Engineer: The surface this nanobody covers is largely helical, a mix of hydrophobic and acidic residues on a coil-containing protein from Pseudomonadota.

The target is: MPHTLNNQEIVMLRAEVEMLMKERQTLLKVAGAAAVFVAELDPDKLPEDTYDAADMLAESLNNVSEETLRDSLEVVKAEIVQA

The starting binder is: QVQLVESGGGLVQPGGSLRLSCVASGFSLSSPGIITMGWFRQAPGKEREGLSRILTGLKVKTSYSDSVKGRFTISRDNAKNTVYLQMNSLKPEDTAVYYCARADGLGIRWGDFDYWGQGTQVTVSS

Predicted structure:
Amino acid sequence: MPHTLNNQEIVMLRAEVEMLMKERQTLLKVAGAAAVFVAELDPDKLPEDTYDAADMLAESLNNVSEETLRDSLEVVKAEIVQA
Amino acid sequence: QVQLVESGGGLVQPGGSLRLSCVASGFSLSSPGIITMGWFRQAPGKEREGLSRILTGLKVKTSYSDSVKGRFTISRDNAKNTVYLQMNSLKPEDTAVYYCARADGLGIRWGDFDYWGQGTQVTVSS
């Protein structure tokens, strides 16, 4: 027996999806900026006290799906062109 | 499973050149993920030494130890899933077994490399 959504439930779900999409866009900008930053790093010139943070950032980026990473890089390119 | 296979070693006279190859399987060098490939060597009676690394992913970055800077060049060919080490101006002290290795991430520390090939012998002798 399927459950149907009433109009109030549909409105609430749409609002939640819209909020999550906005939050996703913000996080995509962070991920894209991080990916560009890591790509520019020179491991021979990093201060030793930044090694663990740099490794953590690279590991985090590697856990991002390939599709999401592509989206994040696109957002950063679009943002850079507009600025 | 990650596999790395080195080739191109051999006997060469001092001042000569060799190009080593490291064919990777089980992963792609063209993936957007951040991995680092490196070349190491170990001479008899000595500790294994990091020589060069190449970060793959969005942007290719290379770095070299002081002992080989200016003489050795690391490069890659994504179509062949292969990393190279061009060795020029070879000296007898370059005689060693040369290894290709991979680190998951930036490979900042030479100890961060977890995947290793079996090695290829390079002998520099007159």

Analyst: Structures and binding effects alike come from computation, not measurement. Numbering runs sequentially along each chain rather than following an antibody scheme.

Engineer: Is the binder's S31T mutant expected to keep, gain or lose binding?

Analyst: It is expected to keep it. Neither serine nor threonine at this CDR1 position touches the target steadily. Binder L58 gains contacts with target I80 and V81, to no evident benefit, so the starting design remains the running best.

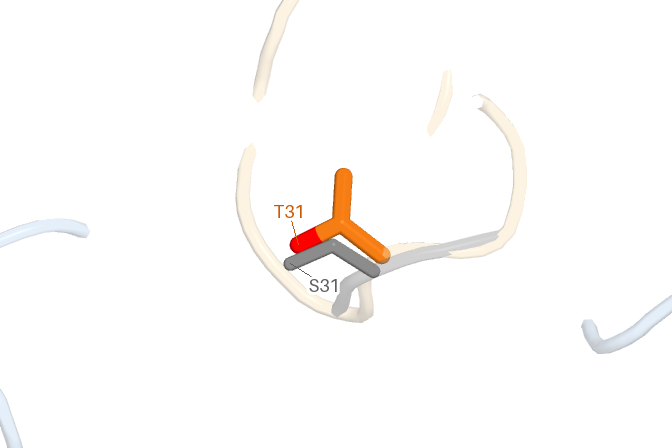
S31T has no target residue near enough to draw; close-ups show the old side chain gray, the new one orange and target residues blue. Here and below, any dashes link polar atoms that lie close in one sampled model; only those that persist from model to model count as bonds in the text.

Engineer: Is K59Y deleterious to binding?

Analyst: Yes, severely so in the prediction. In CDR2, K59 lies against target A39 and E40 and forms a salt bridge with E40. With tyrosine, the binder cannot be placed reliably. The ring may be hard to accommodate.

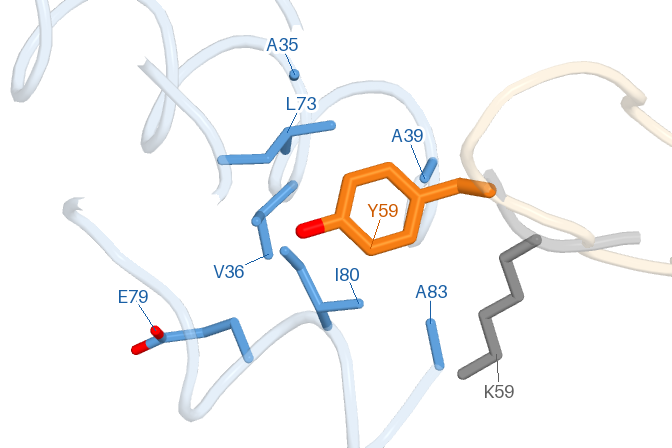
K59Y, with target residues including A35, A39, L73 and I80.

Engineer: Would G105T together with L106W help or hurt?

Analyst: The pair is predicted to hurt. In CDR3, G105 grazes target A58 and N62, while L106 rests on A54 and A58. Both edits add bulk, but the mutant has no dependable pose, and neither can be blamed alone.

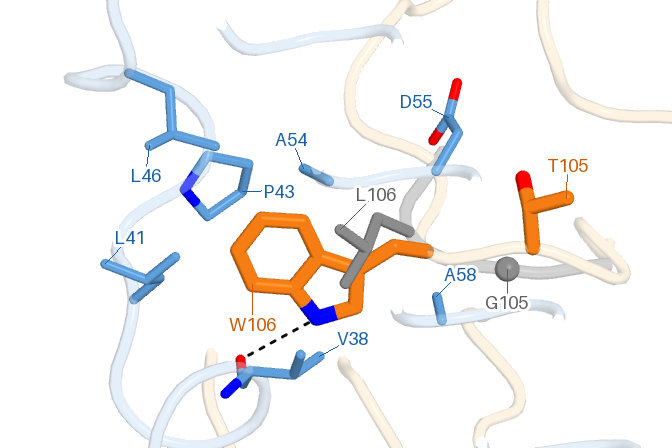
G105T and L106W, with target residues including A54, D55 and A58.

Engineer: Would L106F alone bind any differently from the running best?

Analyst: Yes, more weakly, as modelled, and its placement is uncertain. Both aromatic replacements fare poorly, suggesting that the space over target A54 and A58 suits leucine better than a rigid ring.

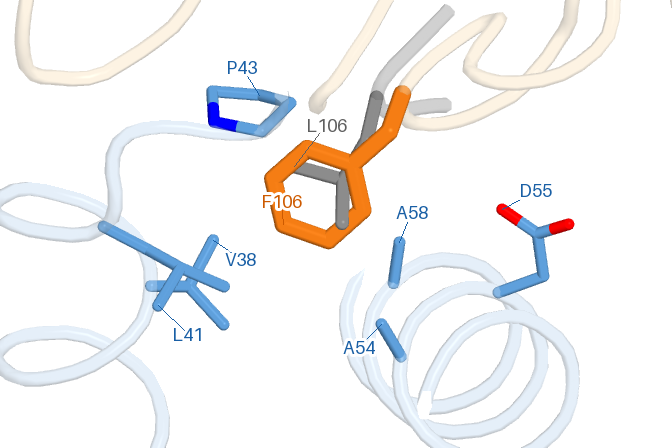
L106F, with target residues including V38, A54 and A58.

Engineer: Is I34Y likely to hurt the interaction?

Analyst: Yes, it is predicted to. In CDR1, I34 touches target V38, A58 and L61, and its backbone hydrogen-bonds to N62. Tyrosine yields no trustworthy pose, perhaps being too large and polar for that hydrophobic patch.

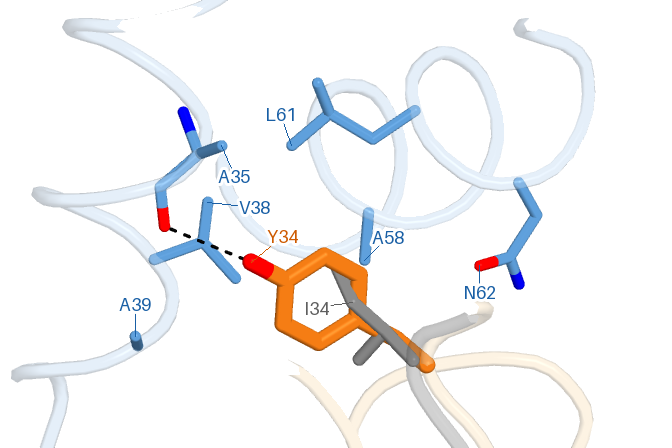
I34Y, with target residues including V38, A58, L61 and N62.

Engineer: Evaluate K59G against the running best.

Analyst: It probably matches it in predicted binding and is not kept. Glycine gives up the salt bridge to target E40 and only brushes A39. Binder L55 gains contact with A39, while binder K61 loses its hydrogen bond to E40's backbone. The salt bridge seems dispensable, so tyrosine's problem is more likely its bulk.

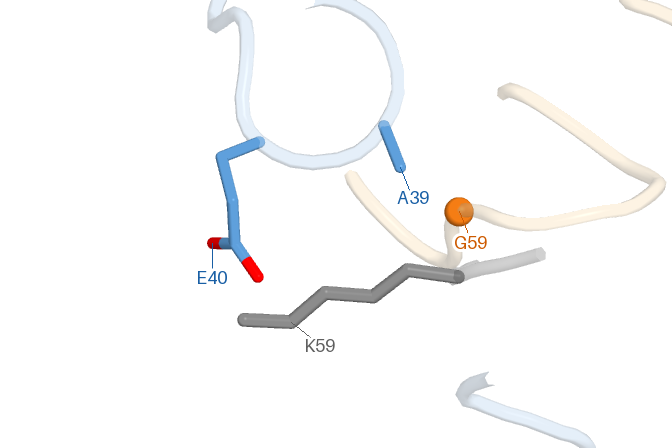
K59G, with target A39 and E40.

Engineer: Should I expect R109N to keep, gain or lose binding?

Analyst: Expect a large loss. In CDR3, R109 lies against target Y51 and forms salt bridges with D52 and D55. Short, neutral asparagine cannot make those bridges, which plausibly explains why no convincing complex emerges.

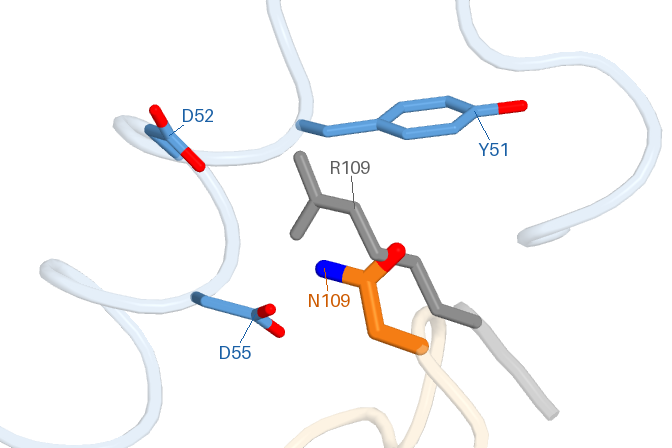
R109N, with target Y51, D52 and D55.

Engineer: Is K61A deleterious?

Analyst: Yes, it is predicted to be. In CDR2, K61 rests on target E40 and hydrogen-bonds to its backbone. Alanine presumably cannot reach that far, and the mutant has no reliable pose.

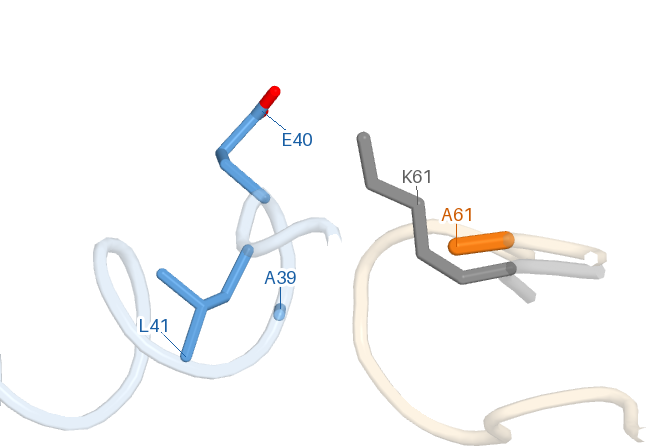
K61A, with target A39, E40 and L41.

Engineer: Would K61Q help or hurt?

Analyst: Hurt, by the prediction. Glutamine can donate hydrogen bonds, yet the placement is again uncertain. Taken with alanine, this suggests that lysine's length or positive charge matters beside target E40.

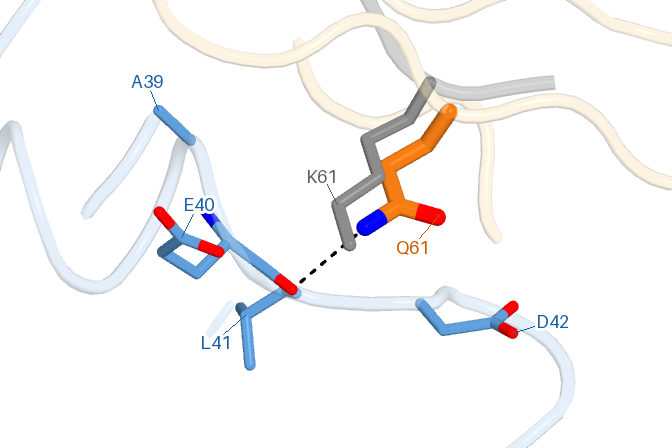
K61Q, with target A39, E40, L41 and D42.

Engineer: Would I108L bind any differently from the running best?

Analyst: Yes, more strongly in the prediction, and it becomes the running best. This CDR3 residue keeps target L46 and Y51 and adds P43, which binder R53 stops touching. Leucine branches farther from the backbone than isoleucine, which may fit this hydrophobic patch better.

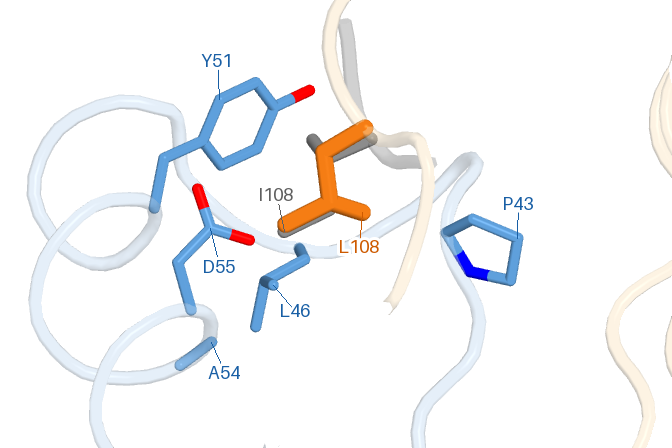
I108L, with target residues including P43, L46 and Y51.

Engineer: With that carried forward, is G33H likely to hurt?

Analyst: No, it is predicted to help greatly and joins the running best. In CDR1, glycine hardly reaches target N62, whereas histidine packs against it and hydrogen-bonds to V64's backbone. Binder S31 gains a hydrogen bond to target E66, and binder P32 reaches L69. Filling this space apparently outweighs losing binder I34's contact with target L61 and binder K61's hydrogen bond.

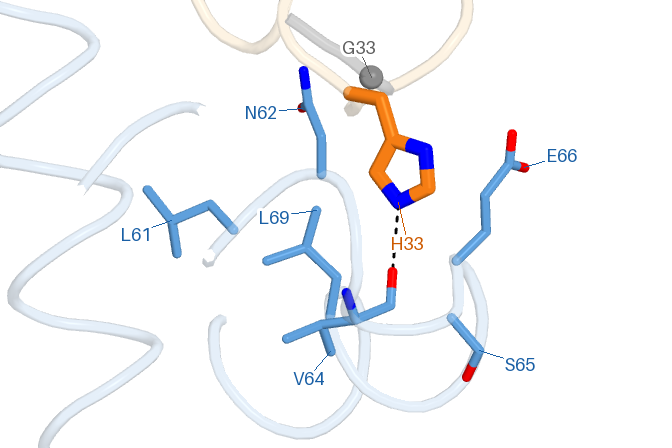
G33H, with target residues including N62, V64, E66 and L69.

Engineer: Evaluate H33M with D112H against the running best.

Analyst: The pair probably underperforms it in computed binding. Methionine still touches target N62, but the hydrogen bonds to V64 and E66 go. In CDR3, D112H removes a negative charge near target D55 and makes no steady contact. That relief and some regained contacts, including binder R53's salt bridge to target D44, seem insufficient, though the edits' effects cannot be separated.

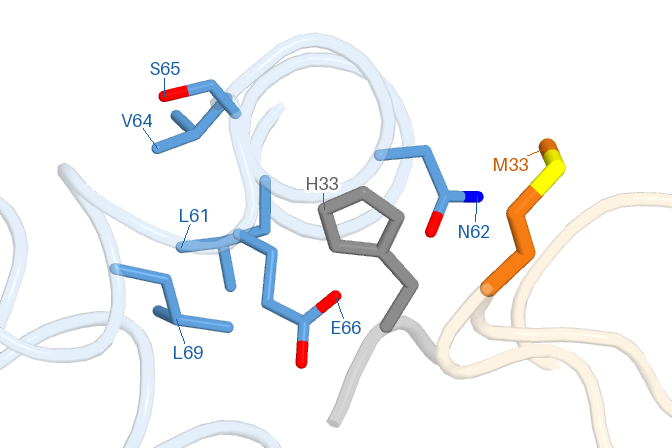
H33M, with target residues including N62, V64 and E66.

Engineer: Is S31R expected to keep, gain or lose binding?

Analyst: It is expected to lose binding. Serine now hydrogen-bonds to target E66, while arginine, despite its complementary charge, finds no steady partner. Binder H33 also loses its bond to target V64, and binder I34 its contact with V38, suggesting a disturbed loop.

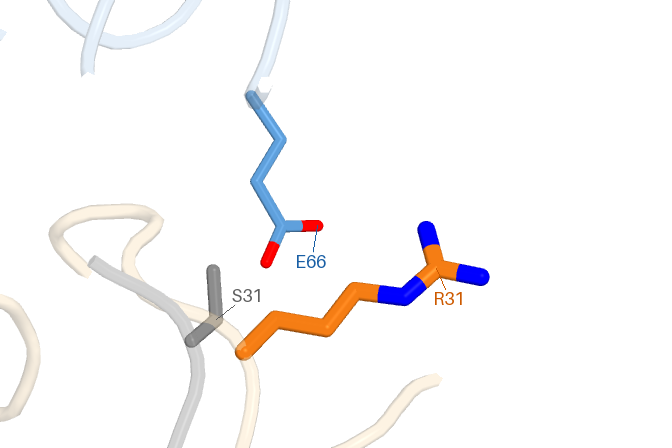
S31R, with target E66.

Engineer: Is L58I deleterious?

Analyst: No, it is modelled as neutral, and the running best stays. In CDR2, leucine sits against target A35, A39 and L73. Isoleucine keeps those and adds V36, so either aliphatic shape appears to serve.

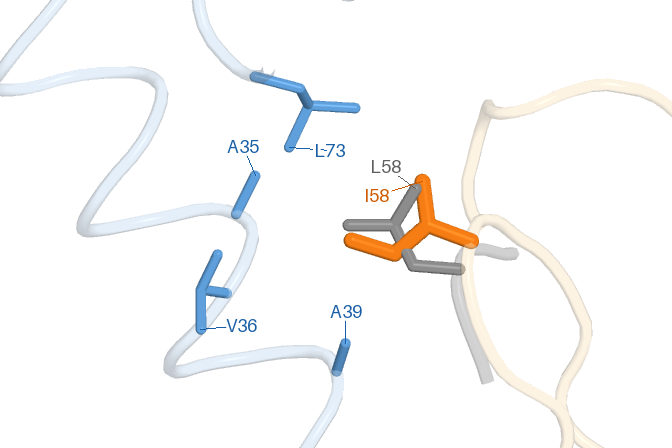
L58I, with target A35, V36, A39 and L73.

Engineer: Would H33Q with K61M help or hurt?

Analyst: Hurt badly, according to the prediction. Glutamine hydrogen-bonds to the backbone of target N62 instead of V64, and methionine leaves E40 for D42 and P43. Binder S31 loses its bond to target E66 and binder P32 loses L69, though some contacts return elsewhere. The earlier K61 edits make methionine suspect, but either edit could contribute.

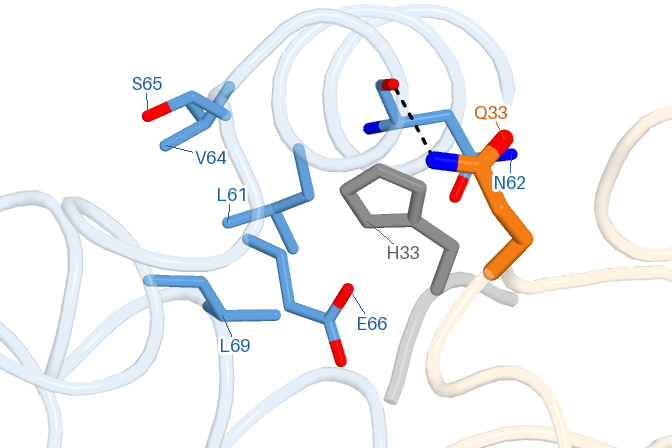
H33Q, with target residues including N62, V64 and L69.

Engineer: Would H33F with K59G bind any differently from the running best?

Analyst: Yes, more strongly as computed, and both are carried forward. Phenylalanine spreads across target N62, E66 and L69, although the hydrogen bonds to V64 and E66 disappear. Glycine drops the E40 salt bridge and skims A39 and V81. Nearby, binder L55 shifts from target P43 to A39, and binder G57 gains a backbone-to-backbone hydrogen bond with V81. K59G alone looks neutral in the starting design, which points toward phenylalanine, but the edits may cooperate here.

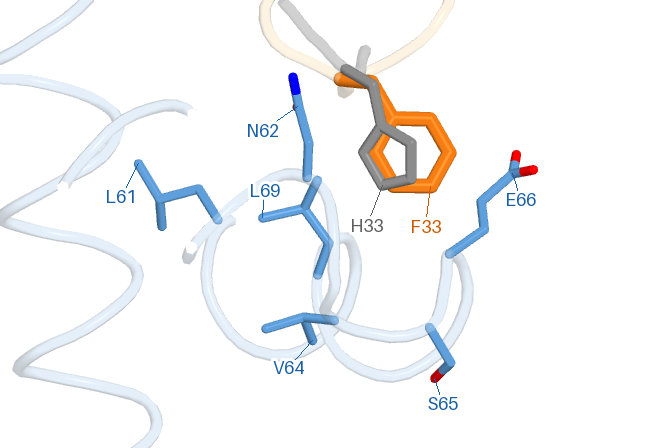
H33F, with target residues including N62, E66 and L69.

Engineer: Is G57F likely to hurt the interaction?

Analyst: Yes, the predicted loss is large. This CDR2 position trades its backbone bond with target V81 for packing against A35, V38 and A39. Despite gains elsewhere in CDR2, binder P32 and F33 both lose target L69, and P32 loses R70. The ring may wedge the binder out of position.

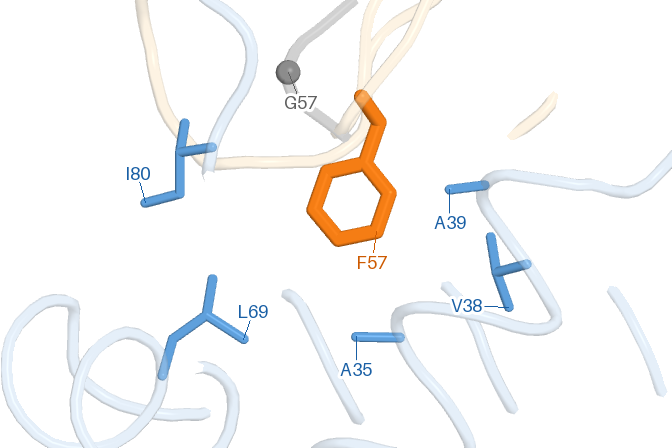
G57F, with target residues including A35, V38 and A39.

Engineer: Evaluate L58F against the running best.

Analyst: It is predicted to underperform by a wide margin. Phenylalanine keeps target A35 and L73 and adds V36 and A39, but loses I80. Binder G57, V60 and R76 all lose contacts with target V81, so the ring may displace the target's tail.

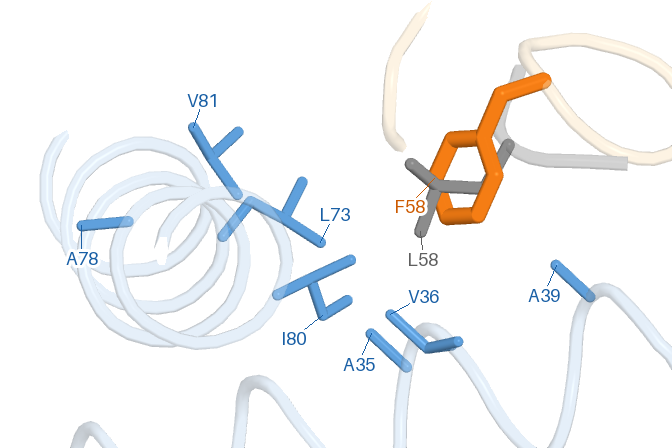
L58F, with target residues including A35, L73, I80 and V81.

Engineer: Which design is best overall?

Analyst: The one carrying G33F, K59G and I108L relative to the start. It is predicted to bind far better, with a confidently modelled interface.

Its sequence is: QVQLVESGGGLVQPGGSLRLSCVASGFSLSSPFIITMGWFRQAPGKEREGLSRILTGLGVKTSYSDSVKGRFTISRDNAKNTVYLQMNSLKPEDTAVYYCARADGLGLRWGDFDYWGQGTQVTVSS

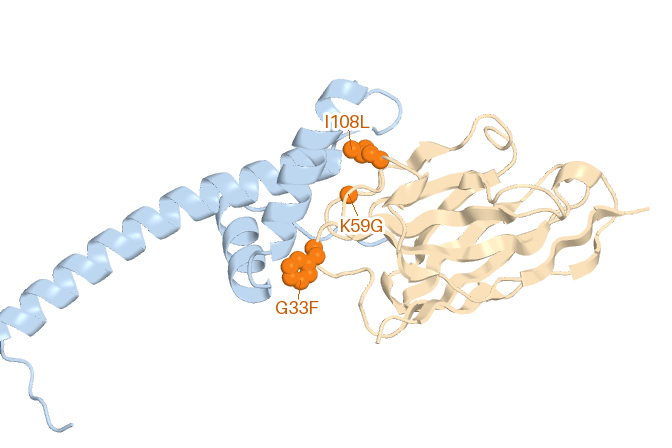
The final complex, with the target pale blue, the binder pale orange and side chains that differ from the start as orange spheres.

Engineer: What does this target want from a binder?

Analyst: The predictions favor fitted hydrophobic contacts supported by selected positive charges. In CDR1, that means an aromatic ring at 33 over target N62, E66 and L69, flanked by P32 and by I34 against target V38, A58 and L61. In CDR3, they favor leucines at 106 and 108, and arginine at 109 facing target D52 and D55. In CDR2, they favor lysine at 61 beside target E40, leucine or isoleucine at 58, and glycine at 57, whose backbone pairs with target V81. Glycine suffices at 59.

They argue against aromatic rings at binder positions 34, 57, 58, 59 and 106, arginine at 31, and giving up K61 or R109. Extra packing at one spot appears to be a poor trade when it costs the contacts with target L69 or the tail around V81.